User: The target is 1,4-alpha-glucan branching enzyme from Alphaproteobacteria, possibly just one domain.

Target sequence: MSSAHPETDHDRIREWAESHGGRPAKVETEGEGGILRLDFQEPDEDLIEIDWTEFFEIFEDRKLALLLPEGRDSRFNKFVSRD

Starting antibody Fv, numbered sequentially along each chain: VH: QVQLVQSGGGLVKPGGSLRLSCAASGFTLSTREVSWIRQAPGKGLEWVSDIQADGGETEYADFVKGRLTISRDNVKNSMYLHMNSLRVEDTAVYYCARELLVFNVWGQGTLVTVSA VL: EIVMTQSPGTLSLSPGETATLSCRASQMINFYFGAWYQQRRGQAPRLLIYGDGYRFTDTPDRFRGSGSGTDFILTISRLEPEDFAVYYCQYNVDIPYTFGQGTKLEIK

Co-folded model of the target and the binder:
Amino acid sequence: MSSAHPETDHDRIREWAESHGGRPAKVETEGEGGILRLDFQEPDEDLIEIDWTEFFEIFEDRKLALLLPEGRDSRFNKFVSRD
Amino acid sequence: QVQLVQSGGGLVKPGGSLRLSCAASGFTLSTREVSWIRQAPGKGLEWVSDIQADGGETEYADFVKGRLTISRDNVKNSMYLHMNSLRVEDTAVYYCARELLVFNVWGQGTLVTVSA
Amino acid sequence: EIVMTQSPGTLSLSPGETATLSCRASQMINFYFGAWYQQRRGQAPRLLIYGDGYRFTDTPDRFRGSGSGTDFILTISRLEPEDFAVYYCQYNVDIPYTFGQGTKLEIK
């Protein structure tokens, strides 16, 4: 868990996610906004798939970063505050 | 429907051991971070440990390191808290809870009583 | 480590009134990572509010969450008997995940 770096570049995040089979999702909510996730399998009842445009709109609006594994082939990821 | 169902609590003497169980239904346990959270009688909530999705990395609060071990059985879709060297101050209701940023699904709780 | 301090410790009100519960972080926080939980006597906690004011599934619209600076605020309008419970705030960007010490909302 300790070998991760915060990433904010949209292309790098999307490319990392897609290369590991991840798709953009959010916790099901009424309306706009929500809690972001990357989903690597069939969504459960609490997640809905969204497109990358909506994903990154929320990501920027909430000032998030994504901790990604450094030099490892792992699907570990965690959203954190940017700063 | 998404659920976490707990079992395995009880009364044990100081220094004893227990295993708590948390079975998931409605989702695949290994796809989510899941935690153990405890609550001593009349006290607040205290995070104990978690297990990460996929690779199953584990983390522990300092007050339980070396005594409690979390594990996951993907075939049974279950998570366990292996408790050793129990102390009276470990007396609490233990909850398992699934995290999607925050703890959105909770088990019903399992009482562990450590008493001479 | 960010410490969450809830106030008041106990709040005594009658059904129909409005409750305001506060949770103060020890430093500036990103309210995206904040949450409020309700725990009724003898029950597990349940998530009410997350992500700077989103209501979780089955949370009545009389529950409103907000944040400013270091403070999370939970407002419960038109209190119903089932709302008299203990409320916990949470803010966790990293481990150990911590909760506020709780606010007990009791019927007067």
């Amino acid at each position: 868990m300790s070998s991760a770096h915060p990433e904010t570049d949209h292309d790098r995040i999307r490319e990392w996610a897609e290369s590991h089979g991840g798709r953009p999702a959010k916790v099901e909510t009424e309306g706009e906004g929500g809690i972001l996730r990357l989903d690597f399998q069939e969504p459960d009842e609490d997640l809905i798939e969204i497109d990358w445009t909506e994903f990154f709109e929320i990501f920027e609006d909430r000032k998030l970063a994504l901790l990604l594994p450094e030099g490892r082939d792992s699907r570990f990821n965690k959203f954190v505050s940017r700063d | 429907q998404v659920q976490l169902v707990q079992s395995g609590g009880g009364l044990v003497k100081p220094g004893g051991s227990l295993r708590l169980s948390c079975a998931a239904s409605g989702f695949t346990l290994s796809t989510r971070e899941v935690s153990w959270i405890r609550q001593a009688p009349g006290k607040g909530l205290e995070w104990v440990s978690d297990i990460q999705a996929d690779g199953g990395e584990t983390e522990y609060a300092d007050f339980v390191k070396g005594r409690l071990t979390i594990s996951r059985d993907n075939v049974k879709n279950s998570m366990y808290l292996h408790m050793n060297s129990l102390r009276v101050e470990d007396t609490a209701v233990y909850y398992c809870a699934r995290e999607l940023l925050v703890f959105n699904v909770w088990g019903q709780g399992t009482l562990v009583t450590v008493s001479a | 480590e960010i410490v969450m301090t809830q106030s008041p410790g106990t709040l005594s009100l009658s059904p129909g009134e409005t409750a305001t519960l506060s949770c103060r972080a020890s430093q500036m926080i990103n309210f995206y990572f904040g949450a409020w939980y309700q725990q009724r006597r003898g029950q597990a906690p349940r998530l009410l509010i997350y992500g700077d004011g989103y209501r979780f599934t089955d949370t009545p619209d009389r529950f409103r969450g907000s944040g400013s600076g270091t403070d999370f605020i939970l407002t419960i309008s038109r209190l119903e008997p089932e709302d008299f419970a203990v409320y916990y705030c949470q803010y966790n960007v990293d481990i150990p995940y911590t909760f506020g010490q709780g606010t007990k909302l009791e019927i007067k």

Advisor: All structures and effects here come from comparing computed models, not from measurements.

User: Does heavy-chain Arg32Lys weaken binding?

Advisor: No, predicted binding looks unaffected. In CDR-H1, arginine forms salt bridges with the target's Asp39 and Asp44. Lysine keeps only the Asp44 bridge, which apparently suffices. The starting sequence remains the working design.

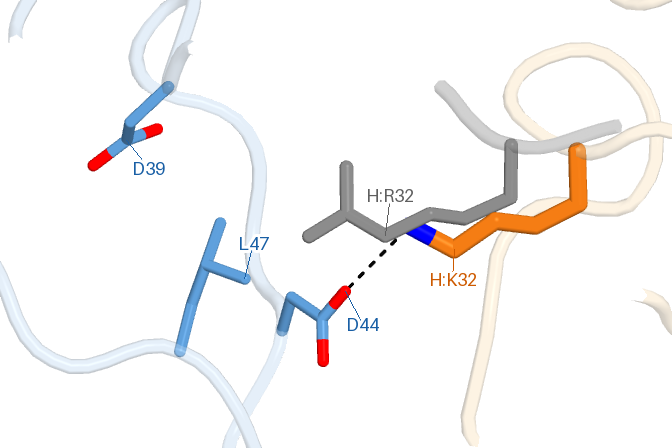
Heavy-chain Arg32Lys near Asp39 and Asp44, with the old side chain gray, the new one orange and target residues blue. Only one of the repeated predictions is pictured each time, with dashes for its possible hydrogen bonds; the text goes by what most predictions agree on, which may be fewer bonds.

User: Judge heavy-chain Leu101Glu: does binding drop?

Advisor: No, it holds steady in the model. This CDR-H3 residue still lies against the target's Ile35 and gains a salt bridge to Arg37. However, heavy-chain Arg32 now sits near that same positive charge, and light-chain Tyr54 loses a hydrogen bond, so the effects may cancel. Leucine stays.

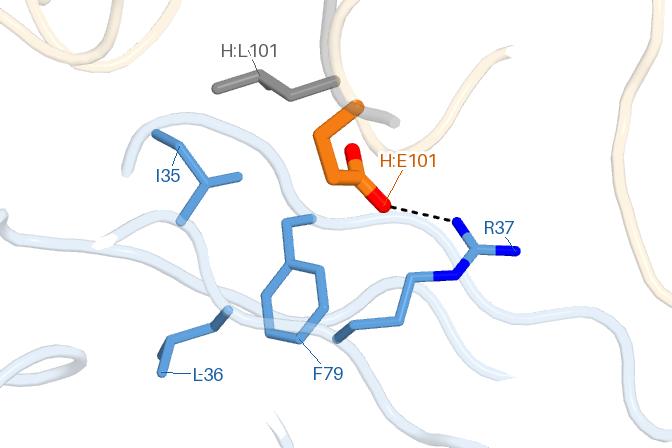
Heavy-chain Leu101Glu beside target Ile35 and Arg37.

User: Is heavy-chain Arg32Lys and Gln52Ser with light-chain Val93Gly an upgrade?

Advisor: Yes, a predicted upgrade. Lys32 now bridges the target's Asp44 and Asp46. Ser52 in CDR-H2 keeps glutamine's contact with Phe76, while Gly93 in CDR-L3, like valine, only grazes the target. Elsewhere, heavy-chain Glu99 gains a salt bridge to Lys78 and heavy-chain Arg98 loses one to Asp44. The smaller side chains may let the loops settle differently, but no single mutation can be credited. All three enter the working design.

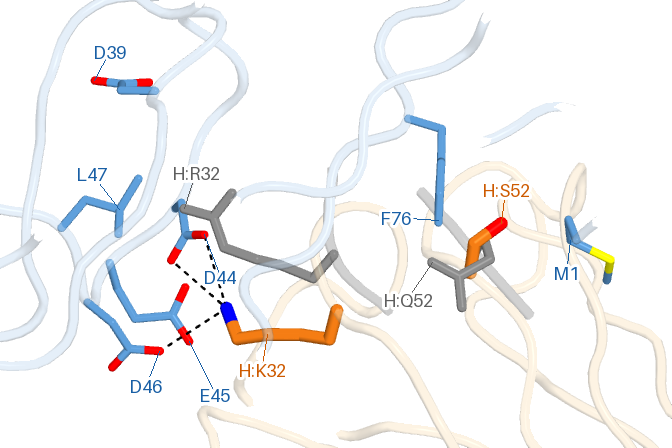
Heavy-chain Arg32Lys and Gln52Ser with target Asp39, Asp44, Asp46 and Phe76.

User: Rate light-chain Asn30Glu, Phe33Ile and Tyr54Trp: helps, hurts or neutral?

Advisor: The set hurts badly in the prediction, which finds no reliable binding arrangement. In CDR-L1, Asn30 hydrogen-bonds to the target's Ser81 and Arg62 backbone, and Phe33 rests on Leu64, Phe79, Val80 and Ser81. Tyr54 in CDR-L2 touches Thr29 and bonds to the Glu32 backbone. Glutamate cannot donate asparagine's hydrogen bonds, isoleucine covers less surface and tryptophan lacks the hydroxyl. Any could be responsible, and none is kept.

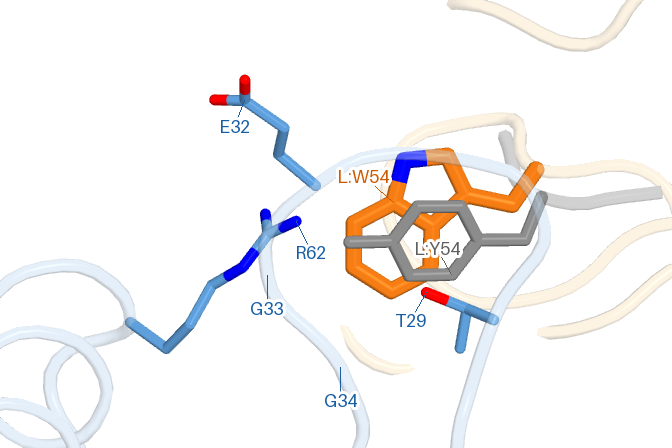
Light-chain Tyr54Trp, overlaid on the earlier design's pose, near target Thr29 and Glu32.

User: Would heavy-chain Leu101Val bind weaker than the working design, or stronger?

Advisor: Probably neither; the predictions are roughly equal. Valine preserves the hydrophobic contact with the target's Ile35, so leucine's extra length seems unnecessary. The working design is unchanged.

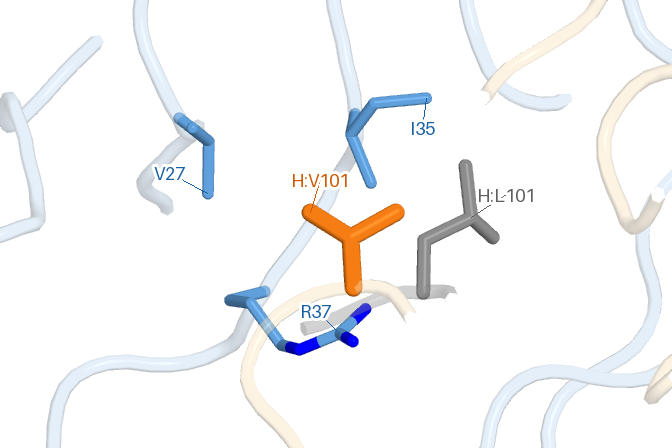
Heavy-chain Leu101Val near target Val27, Ile35 and Arg37.

User: Does heavy-chain Thr31Lys weaken binding?

Advisor: No, it is predicted to strengthen it. This CDR-H1 threonine touches the target's Glu42 and hydrogen-bonds to Asp44. Lysine still touches Asp44, but forms a salt bridge with Asp39 and bonds to the Phe40 and Glu42 backbone. A long, positive side chain likely suits this acidic loop. Lys31 is carried forward.

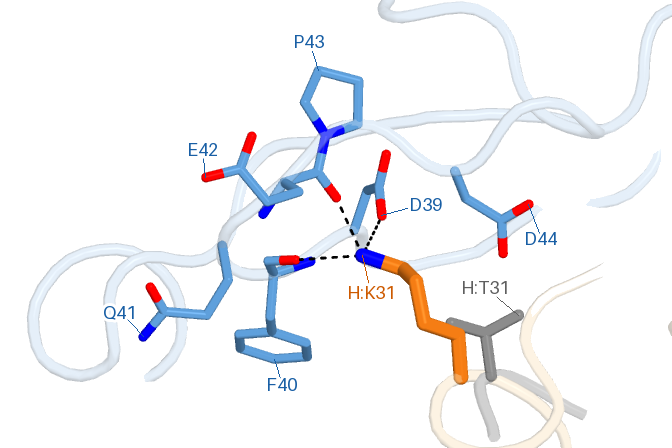
Heavy-chain Thr31Lys beside target Asp39, Phe40, Glu42 and Asp44.

User: Judge heavy-chain Leu101Val with light-chain Phe31Pro and Ile95Tyr: does binding drop?

Advisor: No, it is expected to hold steady. Val101 touches the target's Val27 as well as Ile35, and Tyr95 in CDR-L3 reaches Lys78. Neither residue at light-chain 31 makes a stable contact, though neighboring Asn30 loses hold of Ser81, perhaps offsetting the gains. The set is left out.

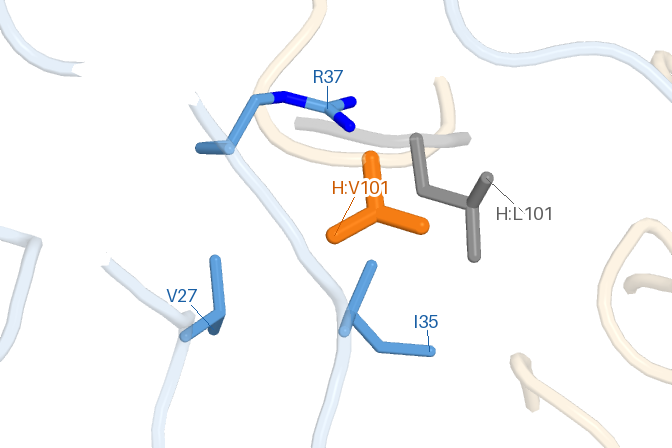
Heavy-chain Leu101Val with target Val27, Ile35 and Arg37.

User: Is heavy-chain Glu57His an upgrade?

Advisor: No, more of a sidegrade in the model. This CDR-H2 position gives up a salt bridge to the target's Arg72 but stays against Phe76, suggesting the bridge adds little. The working design keeps glutamate.

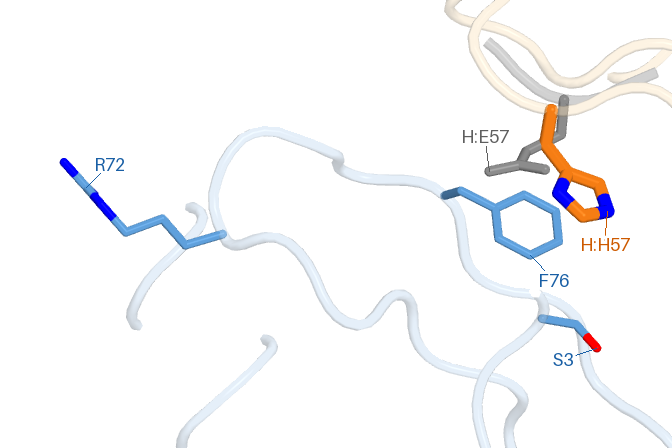
Heavy-chain Glu57His near target Arg72 and Phe76.

User: Rate heavy-chain Lys31His and Ser52Ile with light-chain Asn30His.

Advisor: They hurt predicted binding severely, leaving no trustworthy placement on the target. Histidine is shorter than lysine and mostly uncharged, so it probably cannot maintain the Asp39 bridge. Isoleucine adds bulk beside Phe76, and His30 may not reproduce asparagine's bonds to Arg62 and Ser81. The blame cannot be divided, and all are discarded.

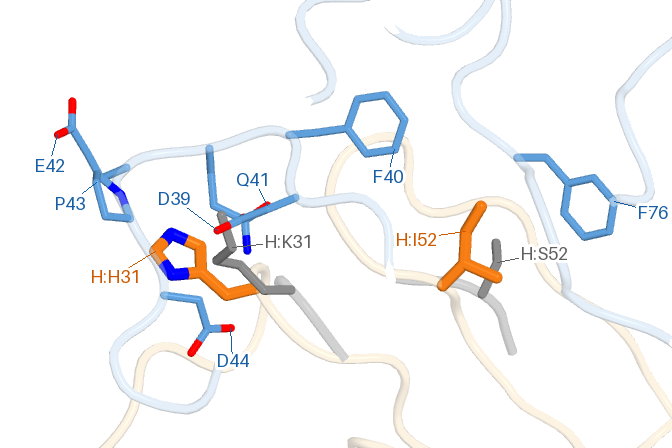
Heavy-chain Lys31His and Ser52Ile with target Asp39, Glu42, Asp44 and Phe76.

User: Would heavy-chain Glu99Gln, Leu101Ile and Asn104Asp bind weaker or stronger?

Advisor: Probably neither, going by the model. Among these CDR-H3 residues, Gln99 only brushes the target's Lys78, as glutamate does in the working design, and position 104 has no lasting contact either way. Ile101 adds Val27 to its Ile35 contact, and neighboring Leu100 gains a backbone hydrogen bond to Arg37, without evident benefit. Nothing is adopted.

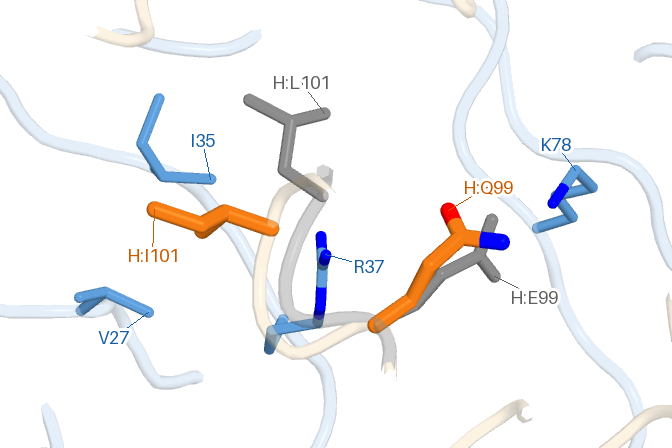
Heavy-chain Leu101Ile and Glu99Gln with target Val27, Ile35 and Lys78.

User: Do heavy-chain Lys31Arg, Glu57Gln and Leu100Tyr with light-chain Tyr32Ile weaken binding?

Advisor: Yes, greatly, according to the prediction, and no dependable pose emerges. Tyr32 in CDR-L1 normally lies against the target's Ile35, Arg62 and Leu64 and hydrogen-bonds to the Leu36 backbone; isoleucine has neither its ring nor its hydroxyl. Tyr100 may crowd Val27, Arg31 changes the shape of the charged group at Asp39, and Gln57 cannot form the Arg72 salt bridge. The cause is unresolved, and the working design stands.

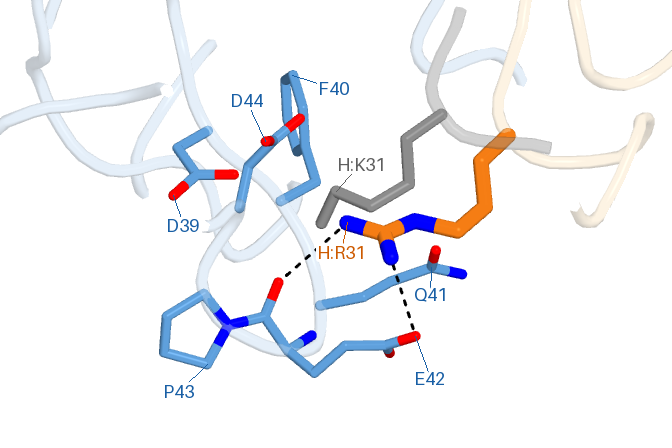
Heavy-chain Lys31Arg beside target Asp39, Phe40, Glu42 and Asp44.

User: Judge heavy-chain Gly26Asp with light-chain Tyr50Glu and Tyr91Gly: does binding drop?

Advisor: Yes, predicted binding drops sharply. Framework Tyr50 covers the target's Thr29 and Ile35, whereas glutamate keeps only Ile35 and brings charge to a hydrophobic spot. Gly91 loses a faint Ser81 contact and might leave CDR-L3 less supported. Asp26 in CDR-H1 grazes the similarly charged Glu45. These modest contact changes do not fully explain the fall. None is retained.

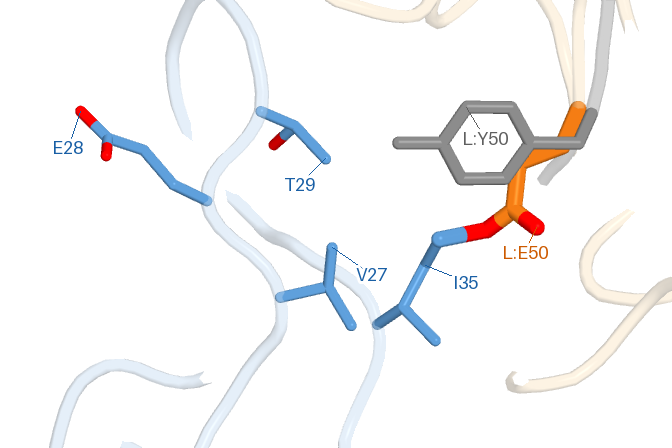
Light-chain Tyr50Glu near target Thr29 and Ile35.

User: Is heavy-chain Ser52Ala, Asp54Asn and Leu101Gln with light-chain Tyr32Leu an upgrade?

Advisor: No, a large predicted downgrade. Ala52 and Gln101 keep their contacts with the target's Phe76 and Ile35, and Asn54 in CDR-H2 gains Phe40 and Arg75. Leu32, however, retains only Arg62, losing Ile35, Leu64 and the bond to Leu36. Light-chain Asn30 also releases Ser81, and light-chain Asp52 loses its Arg62 salt bridge. Removing the tyrosine is the likeliest cause, though it is not tested alone. The set is dropped.

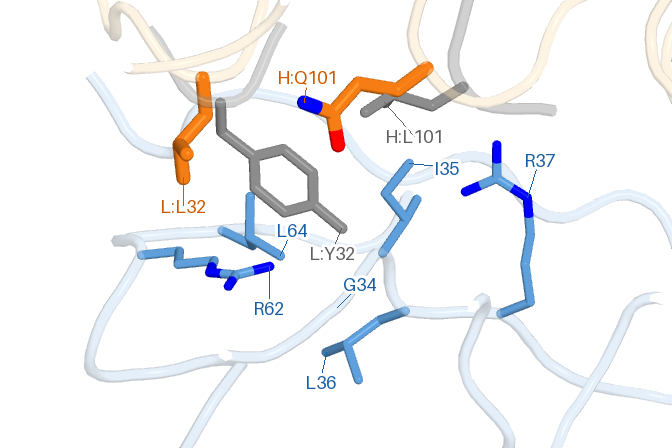
Light-chain Tyr32Leu and heavy-chain Leu101Gln with target Ile35, Leu36, Arg62 and Leu64.

User: Rate heavy-chain Gly56Ser, Glu57His, Leu101Val and Asn104Asp.

Advisor: Together they help predicted binding. Ser56 in CDR-H2 hydrogen-bonds to the target's Ser74, where glycine has no stable contact. His57 stays on Phe76 without the Arg72 bridge, and Asp104 makes no steady contact. Val101 touches Val27 and Ile35, and its backbone and Leu100's both bond to Arg37. Heavy-chain Asp54 and light-chain Gly93 also gain bonds to the target's backbone. The other three mutations appear in earlier neutral rounds, which points to Ser56, but the combination may be what matters. All four join the working design.

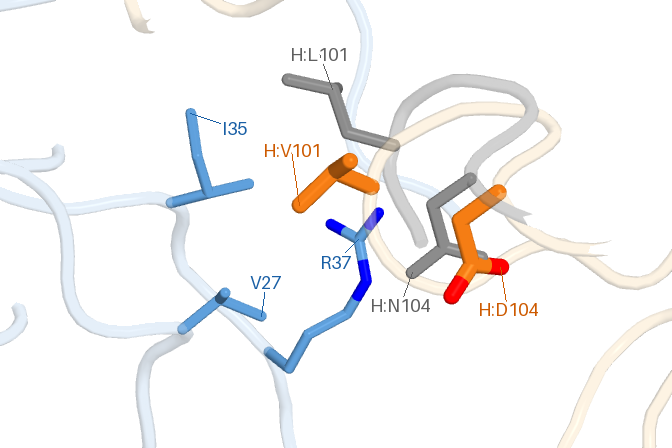
Heavy-chain Leu101Val and Asn104Asp, with target Val27, Ile35 and Arg37.

User: Would light-chain Ile95Tyr bind weaker or stronger?

Advisor: Probably neither; the computed results are about level. Both side chains lean on the target's Lys78, so the ring adds no new partner, and heavy-chain Asp50 loses its salt bridge to that lysine. Isoleucine stays.

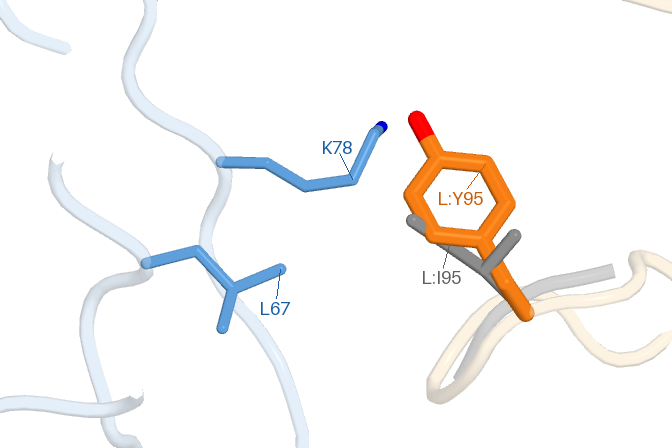
Light-chain Ile95Tyr near target Leu67 and Lys78.

User: Which design is best overall, and what does this target want?

Advisor: The round 14 design, predicted to bind far better than the start. It carries heavy-chain Thr31Lys, Arg32Lys, Gln52Ser, Gly56Ser, Glu57His, Leu101Val and Asn104Asp, plus light-chain Val93Gly.

Final sequence: VH: QVQLVQSGGGLVKPGGSLRLSCAASGFTLSKKEVSWIRQAPGKGLEWVSDISADGSHTEYADFVKGRLTISRDNVKNSMYLHMNSLRVEDTAVYYCARELVVFDVWGQGTLVTVSA VL: EIVMTQSPGTLSLSPGETATLSCRASQMINFYFGAWYQQRRGQAPRLLIYGDGYRFTDTPDRFRGSGSGTDFILTISRLEPEDFAVYYCQYNGDIPYTFGQGTKLEIK

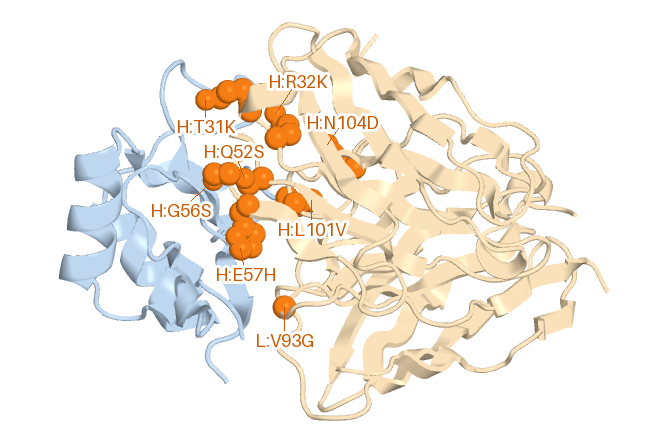
The final complex, with the target pale blue, the binder pale orange and side chains that differ from the start as orange spheres.

The predictions favor positive side chains facing the target's Asp39, Asp44 and Asp46: heavy-chain Lys31, the one gain shown in isolation, alongside Lys32 and Arg98. The target's basic residues meet acidic partners, with heavy-chain Glu33 and Asp50 at Lys78 and light-chain Asp52 at Arg62.

They also favor aromatic light-chain Tyr32, Phe33 and Tyr50 over the surface around the target's Ile35, Leu64 and Phe79, with light-chain Asn30 supplying hydrogen bonds. Small serines at heavy-chain 52 and 56 appear to suit the loop from Ser74 to Phe76. Heavy-chain 57 and 101 and light-chain 95 tolerate some variety.

Avoid replacing those light-chain aromatics, light-chain Asn30 or heavy-chain Lys31. Every variant that does so is predicted to bind much worse, although each carries several mutations, so the individual costs remain uncertain.